The surface covered by the binder lay on a bacterial HD domain-containing protein, where several helices and their connecting loops presented a mixture of charged, polar and hydrophobic side chains. The binder was a nanobody of 118 residues. Every structure and every effect on binding that I describe came from computation, not from an experiment.

Here is the target, possibly one domain of a larger protein: MATLEQAIAFAAKQHAGQVDKANAPYILHPLRVMLNVPNIEHKIIAVLHDVLEDTETSIEDLQALGFQPHIIEAIVALTKQKVSHEYKPLNGPYKTLWRVL

And here is the starting nanobody: EVQLVESGGGLVQPGGSLRLSCAASGYTISDNRMGWYRQAPGKGREFVAAISSRGRTKYADSVKGRFTISRDNSKNTVYLQMNSLRAEDTAVYYCAARGSPTTRNYYWGQGTQVTVSS

Computed backbone of the complex, before any changes:
């Protein structure tokens, strides 16, 4: 089972070289969101929340690292909400993550 | 049907510049990650640059500081500005459009040849 530390390391690697609007390292955004959510599962989802949209990461990469299916499903749902007008907002145990992302 | 049509390739001297364009039809570039890849003779296809739906860019180390990816959503077109060209940049350049926000499945154009030669 993948750990929070593994999620942080992967996100940092995948976002390496990306910058935000102020030309600061983009990884600081997922890290800030991660620190503002309560539990370990939410922190894992938060730190990984942009890897599918903003990097070459696939679902298979996340599976290979050992993240649980419900965590991967949450990341997929957050990604689809950002890129599709037809996709419904995230519901269930992860719906509060949408508010801080 | 999704179509990506590259243009702007050609022959240029070392140190020169080219601007590639990729016009998309049947596909909305503003909702999706777009990219440029290249393939030199006898080599595999390699990543050059990408731009996310929110405008985040990424570049291969070999082109950082020389190439700039951009897009014009009103024209449904992605660009690659290539400056300070080198012989090693000689390749067929392909526009790539991510087919799904969660996978590496891409739609590909037919490519445009860039040749950097003295």
């Amino acid at each position: 089972m993948a750990t929070l530390e593994q999620a942080i390391a992967f996100a940092a690697k995948q976002h390496a070289g990306q910058v935000d609007k102020a030309n600061a390292p983009y990884i600081l955004h997922p890290l800030r969101v991660m620190l503002n959510v309560p539990n370990i599962e939410h922190k894992i989802i938060a730190v990984l929340h942009d890897v599918l949209e903003d990097t070459e990461t696939s679902i298979e990469d996340l599976q290979a690292l050992g993240f649980q299916p419900h965590i991967i499903e949450a990341i997929v749902a957050l990604t689809k909400q950002k890129v599709s007008h037809e996709y419904k907002p995230l519901n269930g145990p992860y719906k509060t993550l949408w508010r801080v992302l | 049907e999704v179509q990506l049509v590259e243009s702007g390739g050609g022959l240029v001297q070392p140190g020169g510049s080219l601007r590639l364009s990729c016009a998309a039809s049947g596909y909305t570039i503003s909702d999706n990650r777009m990219g440029w890849y290249r393939q030199a003779p006898g080599k595999g296809r390699e990543f050059v640059a990408a731009i996310s739906s929110r405008g985040r860019t990424k570049y291969a180390d070999s082109v950082k500081g020389r190439f700039t990816i951009s897009r014009d959503n009103s024209k449904n077109t992605v660009y690659l500005q290539m400056n300070s060209l080198r012989a090693e940049d000689t390749a067929v350049y392909y526009c790539a459009a991510r087919g799904s926000p969660t996978t590496r499945n891409y739609y590909w154009g037919q490519g445009t040849q860039v040749t950097v030669s003295s």

I number each chain sequentially, without an antibody numbering scheme. Substitutions were always in the binder, and each mutant was built from the best design so far, the incumbent, and compared with it.

## Mutant 1: CDR1 and CDR2

We began with p.Arg33Trp in CDR1, together with p.Ser52Arg, p.Arg54Asn and p.Lys58Ile in CDR2. The starting nanobody had no reliable placement on the target, so I cannot say what the old residues touched.

Put simply, these substitutions were predicted to make the binder stick less tightly. The mutant could not be placed reliably either, which left no contacts to explain the result. The starting design remained the incumbent.

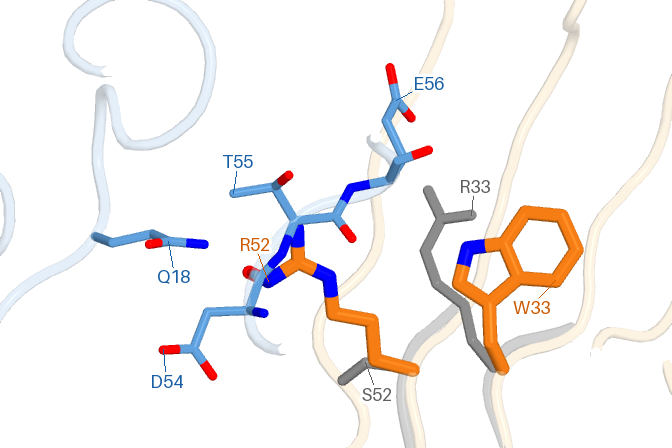
The p.Ser52Arg and p.Arg33Trp sites near target Gln18, Asp54, Thr55 and Glu56, with the old binder laid onto the new pose, old side chains in gray, new ones in orange and target residues in blue. Throughout, dashed lines are the polar contacts of just the one model drawn; the text counts only contacts that most of the models share.

## Mutant 2: position 54

Next came p.Arg54Tyr alone, exchanging a positive charge in CDR2 for an aromatic ring. The arginine's partners were still unknown.

The prediction was that this weakened binding. The model again found no convincing pose, so it offered no structural reason, and the incumbent stayed.

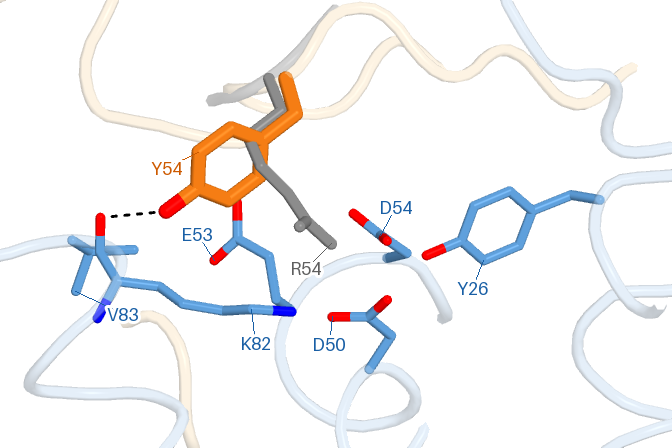
The p.Arg54Tyr site with target Tyr26, Asp50, Glu53, Asp54 and Lys82.

## Mutant 3: positions 56 and 102

This mutant combined p.Arg56Phe in CDR2 with p.Thr102Tyr in CDR3. Neither old residue had contacts we could trust.

Predicted affinity turned out higher, and the nanobody now had a well-defined pose. Its Phe56 lay against target Gln18, Tyr26 and Asp54. Its Tyr102 settled among target Leu52, Ile59, Val76, Thr79 and Lys80, making a backbone-to-backbone hydrogen bond with that isoleucine. The rings probably anchored both loops by covering nonpolar surface, though I cannot divide the credit. Both substitutions were carried forward.

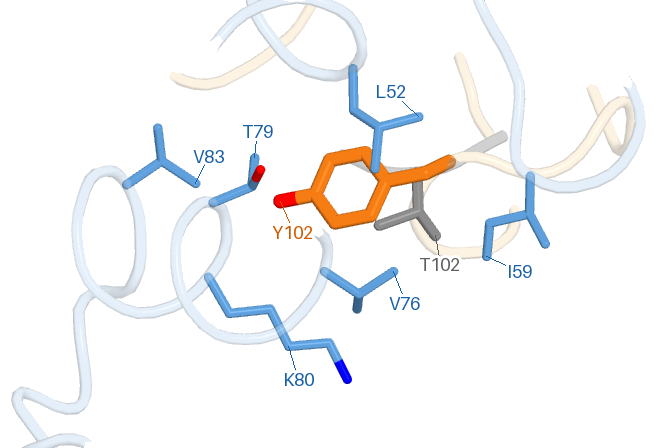
The p.Thr102Tyr site with target Leu52, Ile59, Val76, Thr79 and Lys80.

## Mutant 4: position 54 in a new background

We then met p.Arg54Tyr on the new incumbent. Here the binder's Arg54 formed salt bridges with target Asp50, Glu53 and Asp54 and a hydrogen bond to target Tyr26. It also sat near the like charge of target Lys82.

In the model, the tyrosine made the binder hold less tightly, and the pose became unreliable. A neutral ring cannot balance a cluster of carboxylates, which likely mattered more than any relief from the nearby lysine. Arginine stayed.

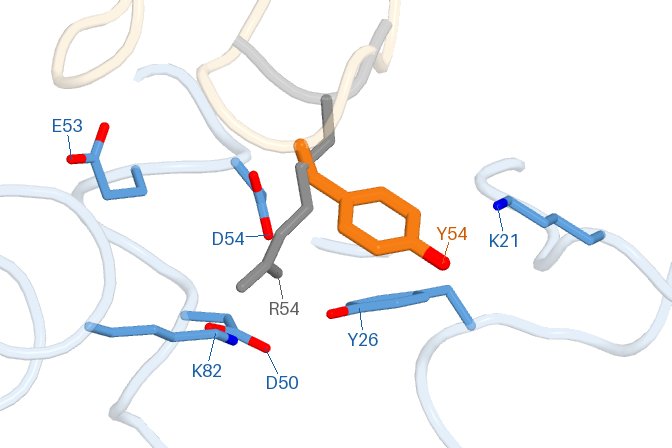
The p.Arg54Tyr site with target Lys21, Tyr26, Asp50, Glu53, Asp54 and Lys82.

## Mutant 5: all three loops

Here p.Ile29Val and p.Met34Asn, at CDR1 positions without steady target contacts, accompanied p.Phe56Arg and p.Tyr102Thr. The binder's Phe56 had been resting by target Tyr26, and its Tyr102 in the patch around target Ile59 and Val76.

The calculation said that this combination weakened binding, and no dependable pose remained. Undoing both aromatic substitutions was the likeliest cause, although the CDR1 changes were not tested separately here. The incumbent was kept.

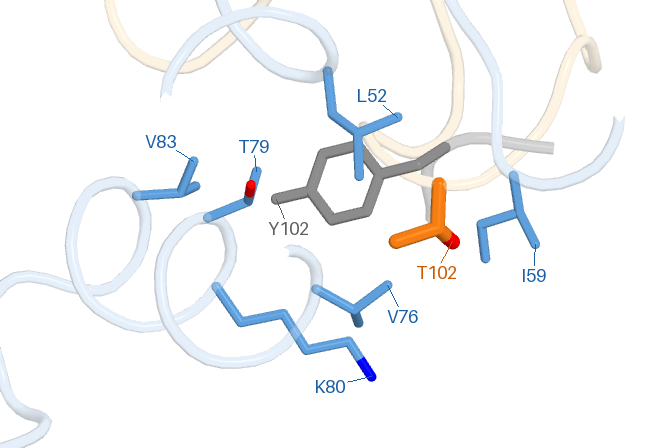
The p.Tyr102Thr site with target Leu52, Ile59, Val76, Thr79 and Lys80.

## Mutant 6: CDR2 and CDR3

The next set was p.Phe56Leu, p.Thr57Ile, p.Gly99Leu and p.Tyr102Phe. The binder's two rings occupied the patches just described, while its Thr57 and Gly99 had no persistent partners.

Computed affinity turned out higher. Binder Leu56 and Phe102 kept their predecessors' contacts, Ile57 just grazed target Gly17 and Gln18, and Leu99 made no steady contact. Elsewhere, binder Ser52 gained a hydrogen bond to target Asp54, and binder Lys58 bonded to the backbone of target Lys13 and Gln14, while binder Arg54 lost its packing on target Asp54. CDR2 may have seated better, but no single substitution could claim the gain. All four were carried forward.

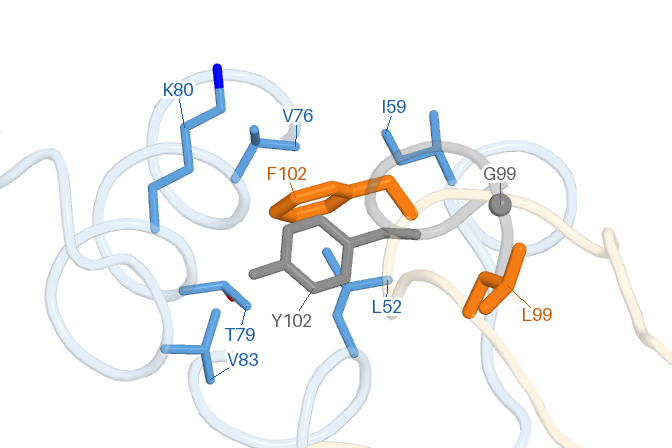
The p.Tyr102Phe and p.Gly99Leu sites with target Leu52, Ile59, Val76, Thr79 and Lys80.

## Mutant 7: position 56

With p.Leu56Arg, we changed only the CDR2 residue lying against target Gln18, Tyr26 and Asp54.

Put simply, the arginine was predicted to loosen the binder's grip. It touched the same residues, but binder Arg54 lost its hydrogen bond to target Tyr26, and binder Lys58 lost its bond to the backbone of target Lys13. I suspect that a long, charged side chain disturbed its neighbors where a hydrophobic one had fitted comfortably. Leucine stayed.

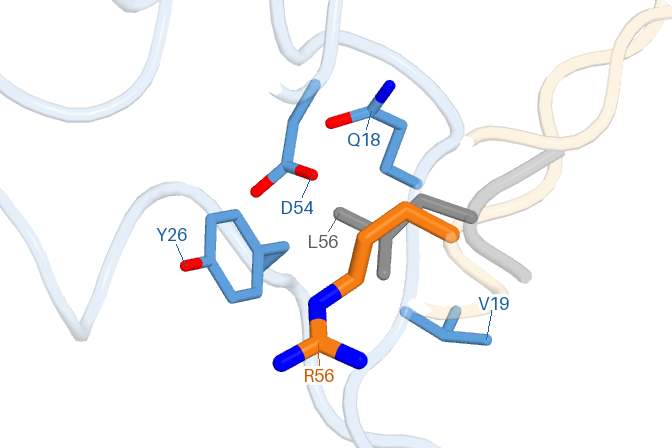
The p.Leu56Arg site with target Gln18, Val19, Tyr26 and Asp54.

## Mutant 8: positions 56 and 101

This mutant paired p.Leu56Ser with p.Pro101Asn. The leucine covered the patch by target Tyr26, and the CDR3 proline rested on target Leu52 and Thr79.

The pair was expected to weaken binding. Binder Ser56 traded the leucine's packing for a hydrogen bond to target Asp54, and binder Asn101 touched target Glu53 instead of the proline's partners. Binder Lys58 lost its bonds to the target backbone, although binder Ile57 gained a backbone bond with target Val19. The new polar contacts probably failed to repay the lost nonpolar cover, and neither substitution was retained.

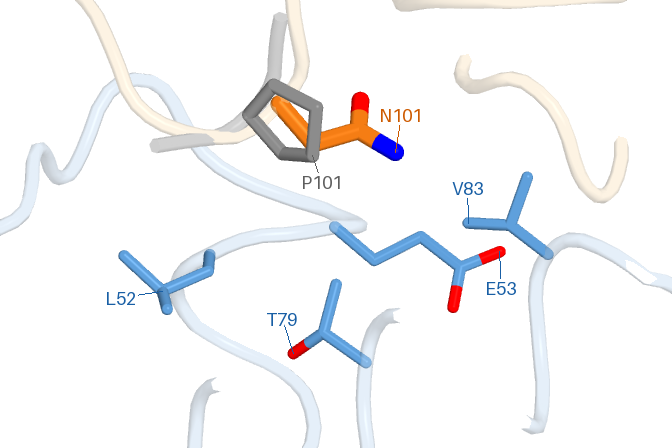
The p.Pro101Asn site with target Leu52, Glu53, Thr79 and Val83.

## Mutant 9: positions 32 and 34

Now we turned to p.Asn32Val and p.Met34Asn, at CDR1 positions that did not consistently touch the target.

Modelled affinity turned out higher. Neither new residue made a steady contact, and binder Arg98 even lost a hydrogen bond to the backbone of target Glu56. The contacts did not explain this gain, though an indirect effect on loop shape was possible. Both substitutions joined the incumbent.

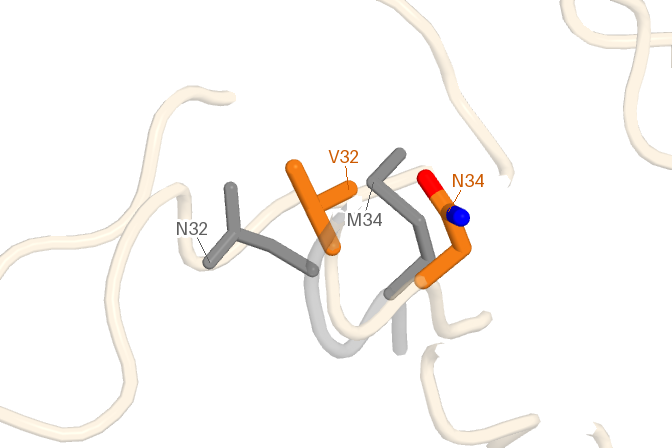
The p.Asn32Val and p.Met34Asn sites, with no target residue close enough to be drawn.

## Mutant 10: position 52

The substitution p.Ser52Asn enlarged a small CDR2 residue that both packed against target Asp54 and hydrogen-bonded to it.

This modest change was predicted to make the binder stick much less tightly. The asparagine kept a hydrogen bond to that aspartate but lost the packing, while binder Lys58 gained contact with target Gln18. My inference is that the site needed the close approach a small side chain allows. Serine stayed.

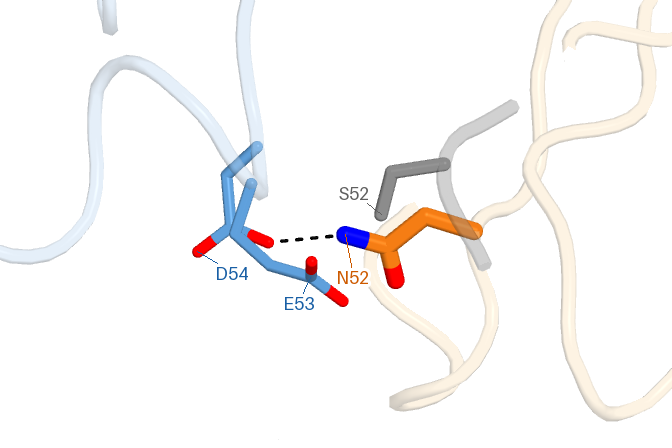
The p.Ser52Asn site with target Glu53 and Asp54.

## Mutant 11: position 33

In CDR1, p.Arg33Tyr replaced an arginine that lay against target Thr55 and Glu56 and formed a salt bridge with the glutamate.

The model's verdict was that this strengthened binding. The salt bridge disappeared, but the tyrosine spread across target Asp54, Thr55 and Glu56. A broad ring apparently served this stretch better than a flexible charged chain, perhaps because exposed salt bridges must compete with water. The tyrosine was carried forward.

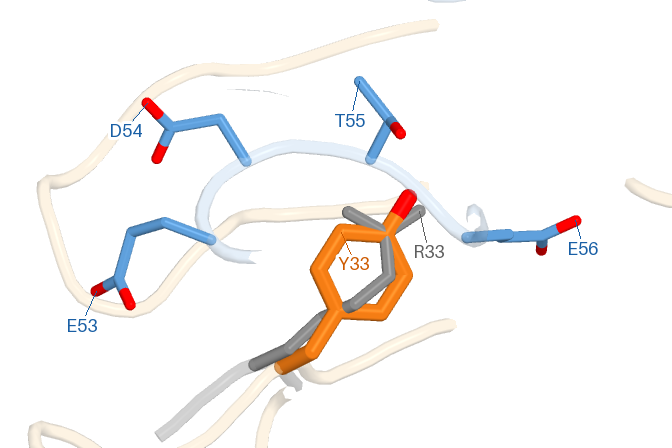
The p.Arg33Tyr site with target Glu53, Asp54, Thr55 and Glu56.

## Mutant 12: position 106

In CDR3, p.Tyr106Arg replaced a tyrosine that only brushed target Glu56.

Predicted affinity turned out higher. The arginine formed a salt bridge with that glutamate, binder Tyr33 gained hydrogen bonds to its side chain and backbone, and the binder's framework Tyr37 packed against it. Some contacts were lost, including binder Ser53's bond to target Glu53 and binder Phe102's packing on target Leu52. Surrounding the glutamate with complementary partners probably outweighed those losses. This mutant became the incumbent.

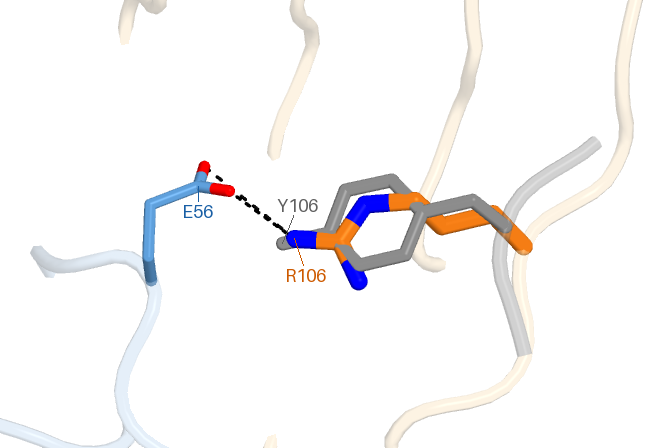
The p.Tyr106Arg site with target Glu56.

## Mutant 13: positions 33 and 56

Next, p.Tyr33Arg came with p.Leu56Arg. The tyrosine covered target Asp54 through Glu56 and hydrogen-bonded to the glutamate, while the leucine lay against target Gln18, Tyr26 and Asp54.

Put simply, the two arginines were predicted to make the binder stick far less tightly. Binder Arg33 made a salt bridge with target Glu56 and bonds to the nearby backbone, and binder Arg56 kept the leucine's partners. However, binder Tyr37 lost its packing on target Glu56, and binder Arg54 again lost its bond to target Tyr26. Each arginine had fared worse in an earlier single-residue comparison, so both probably contributed. The incumbent stood.

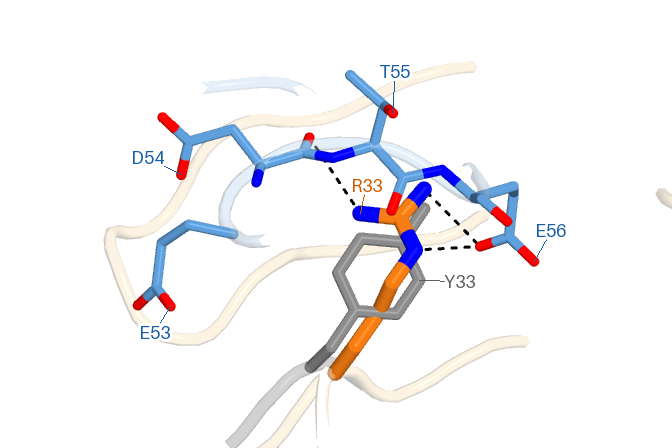
The p.Tyr33Arg site with target Glu53, Asp54, Thr55 and Glu56.

## Mutant 14: positions 33 and 102

This time p.Tyr33Arg, removing the ring over target Asp54 through Glu56, was paired with p.Phe102Tyr. The phenylalanine sat against target Ile59, Val76, Thr79 and Lys80.

The calculation indicated that this greatly weakened binding. Binder Arg33 again formed its salt bridge with target Glu56 but did not pack on target Asp54. Binder Tyr102 gained a hydrogen bond to the backbone of target Lys80 and lost contact with target Ile59. The added hydroxyl may have shifted the ring, but the arginine was already suspect, so I cannot apportion the loss. Neither was kept.

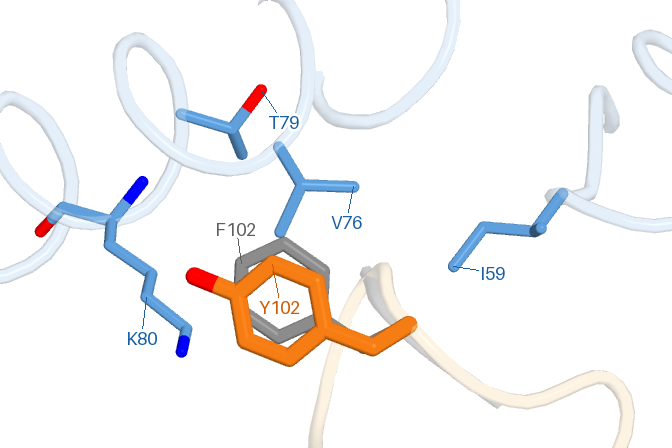
The p.Phe102Tyr site with target Ile59, Val76, Thr79 and Lys80.

## Mutant 15: positions 52 and 54

Within CDR2, p.Ser52Tyr accompanied p.Arg54Met. The serine nestled against target Asp54, and the arginine engaged target Asp50, Glu53, Asp54 and Tyr26.

Computed affinity turned out far lower. The methionine packed on target Glu53 and Asp54 but could not replace the salt bridges. Binder Tyr52 spread over target Asp54 through Glu56, hydrogen-bonding to the glutamate, while binder Tyr33 lost much of its hold on that same stretch. Lost charge pairing and competition between the rings were both plausible causes. The incumbent was unchanged.

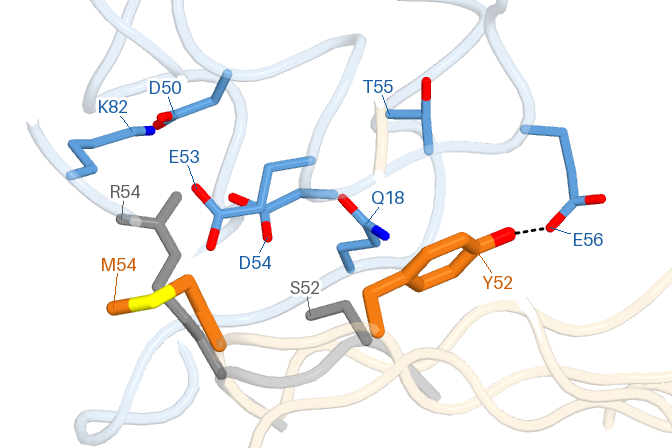
The p.Arg54Met and p.Ser52Tyr sites with target Asp50, Glu53, Asp54, Thr55 and Glu56.

## Mutant 16: position 98

The substitution p.Arg98Leu replaced a CDR3 arginine that hydrogen-bonded to the backbone of target Leu52, Thr55 and Thr57.

It was predicted to weaken binding sharply. Leucine, whose side chain cannot donate hydrogen bonds, merely rested on target Glu56. Binder Tyr33 lost its hydrogen bonds to that glutamate and binder Tyr37 its packing, and a new salt bridge from binder Arg104 to target Asp61 did not compensate. The arginine had probably been holding the target's loop in register with its other partners. It stayed.

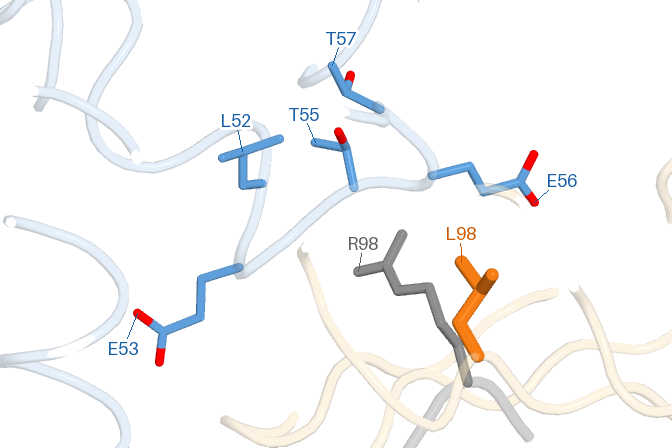
The p.Arg98Leu site with target Leu52, Glu53, Thr55, Glu56 and Thr57.

## What this target wanted

The best design overall was mutant 12, with a confidently modelled interface and far stronger predicted binding than the start. It carried p.Asn32Val, p.Arg33Tyr, p.Met34Asn, p.Arg56Leu, p.Thr57Ile, p.Gly99Leu, p.Thr102Phe and p.Tyr106Arg.

Here is its sequence: EVQLVESGGGLVQPGGSLRLSCAASGYTISDVYNGWYRQAPGKGREFVAAISSRGLIKYADSVKGRFTISRDNSKNTVYLQMNSLRAEDTAVYYCAARLSPFTRNRYWGQGTQVTVSS

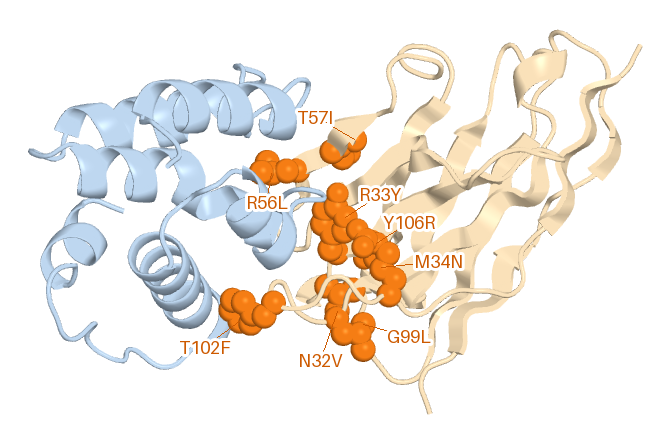
The whole final complex, with the target in pale blue, the binder in pale orange and the side chains that differ from the start as orange spheres.

The predictions favored arginine where it had well-placed partners: at binder position 54 for the acidic cluster of target Asp50, Glu53 and Asp54, at 98 for the backbone of target Leu52, Thr55 and Thr57, and at 106 for target Glu56. They preferred tyrosine at binder position 33, covering target Asp54 through Glu56, with the binder's framework Tyr37 and Phe47 also meeting the glutamate. At binder position 52 they favored a small serine, tucked against target Asp54.

On either side, the preferred designs had hydrophobic residues: leucine at binder position 56 against target Tyr26, and phenylalanine at 102 by target Ile59 and Val76, with binder Pro101 alongside. Binder Lys58 added hydrogen bonds to the target backbone. The separate contributions of binder positions 32, 34, 57 and 99 remained unresolved.

The predictions argued against enlarging binder Ser52, removing the charge from binder Arg54 or Arg98, and putting arginine at binder positions 33 or 56. Acidic as this surface was, positive charge was favored only where it fitted.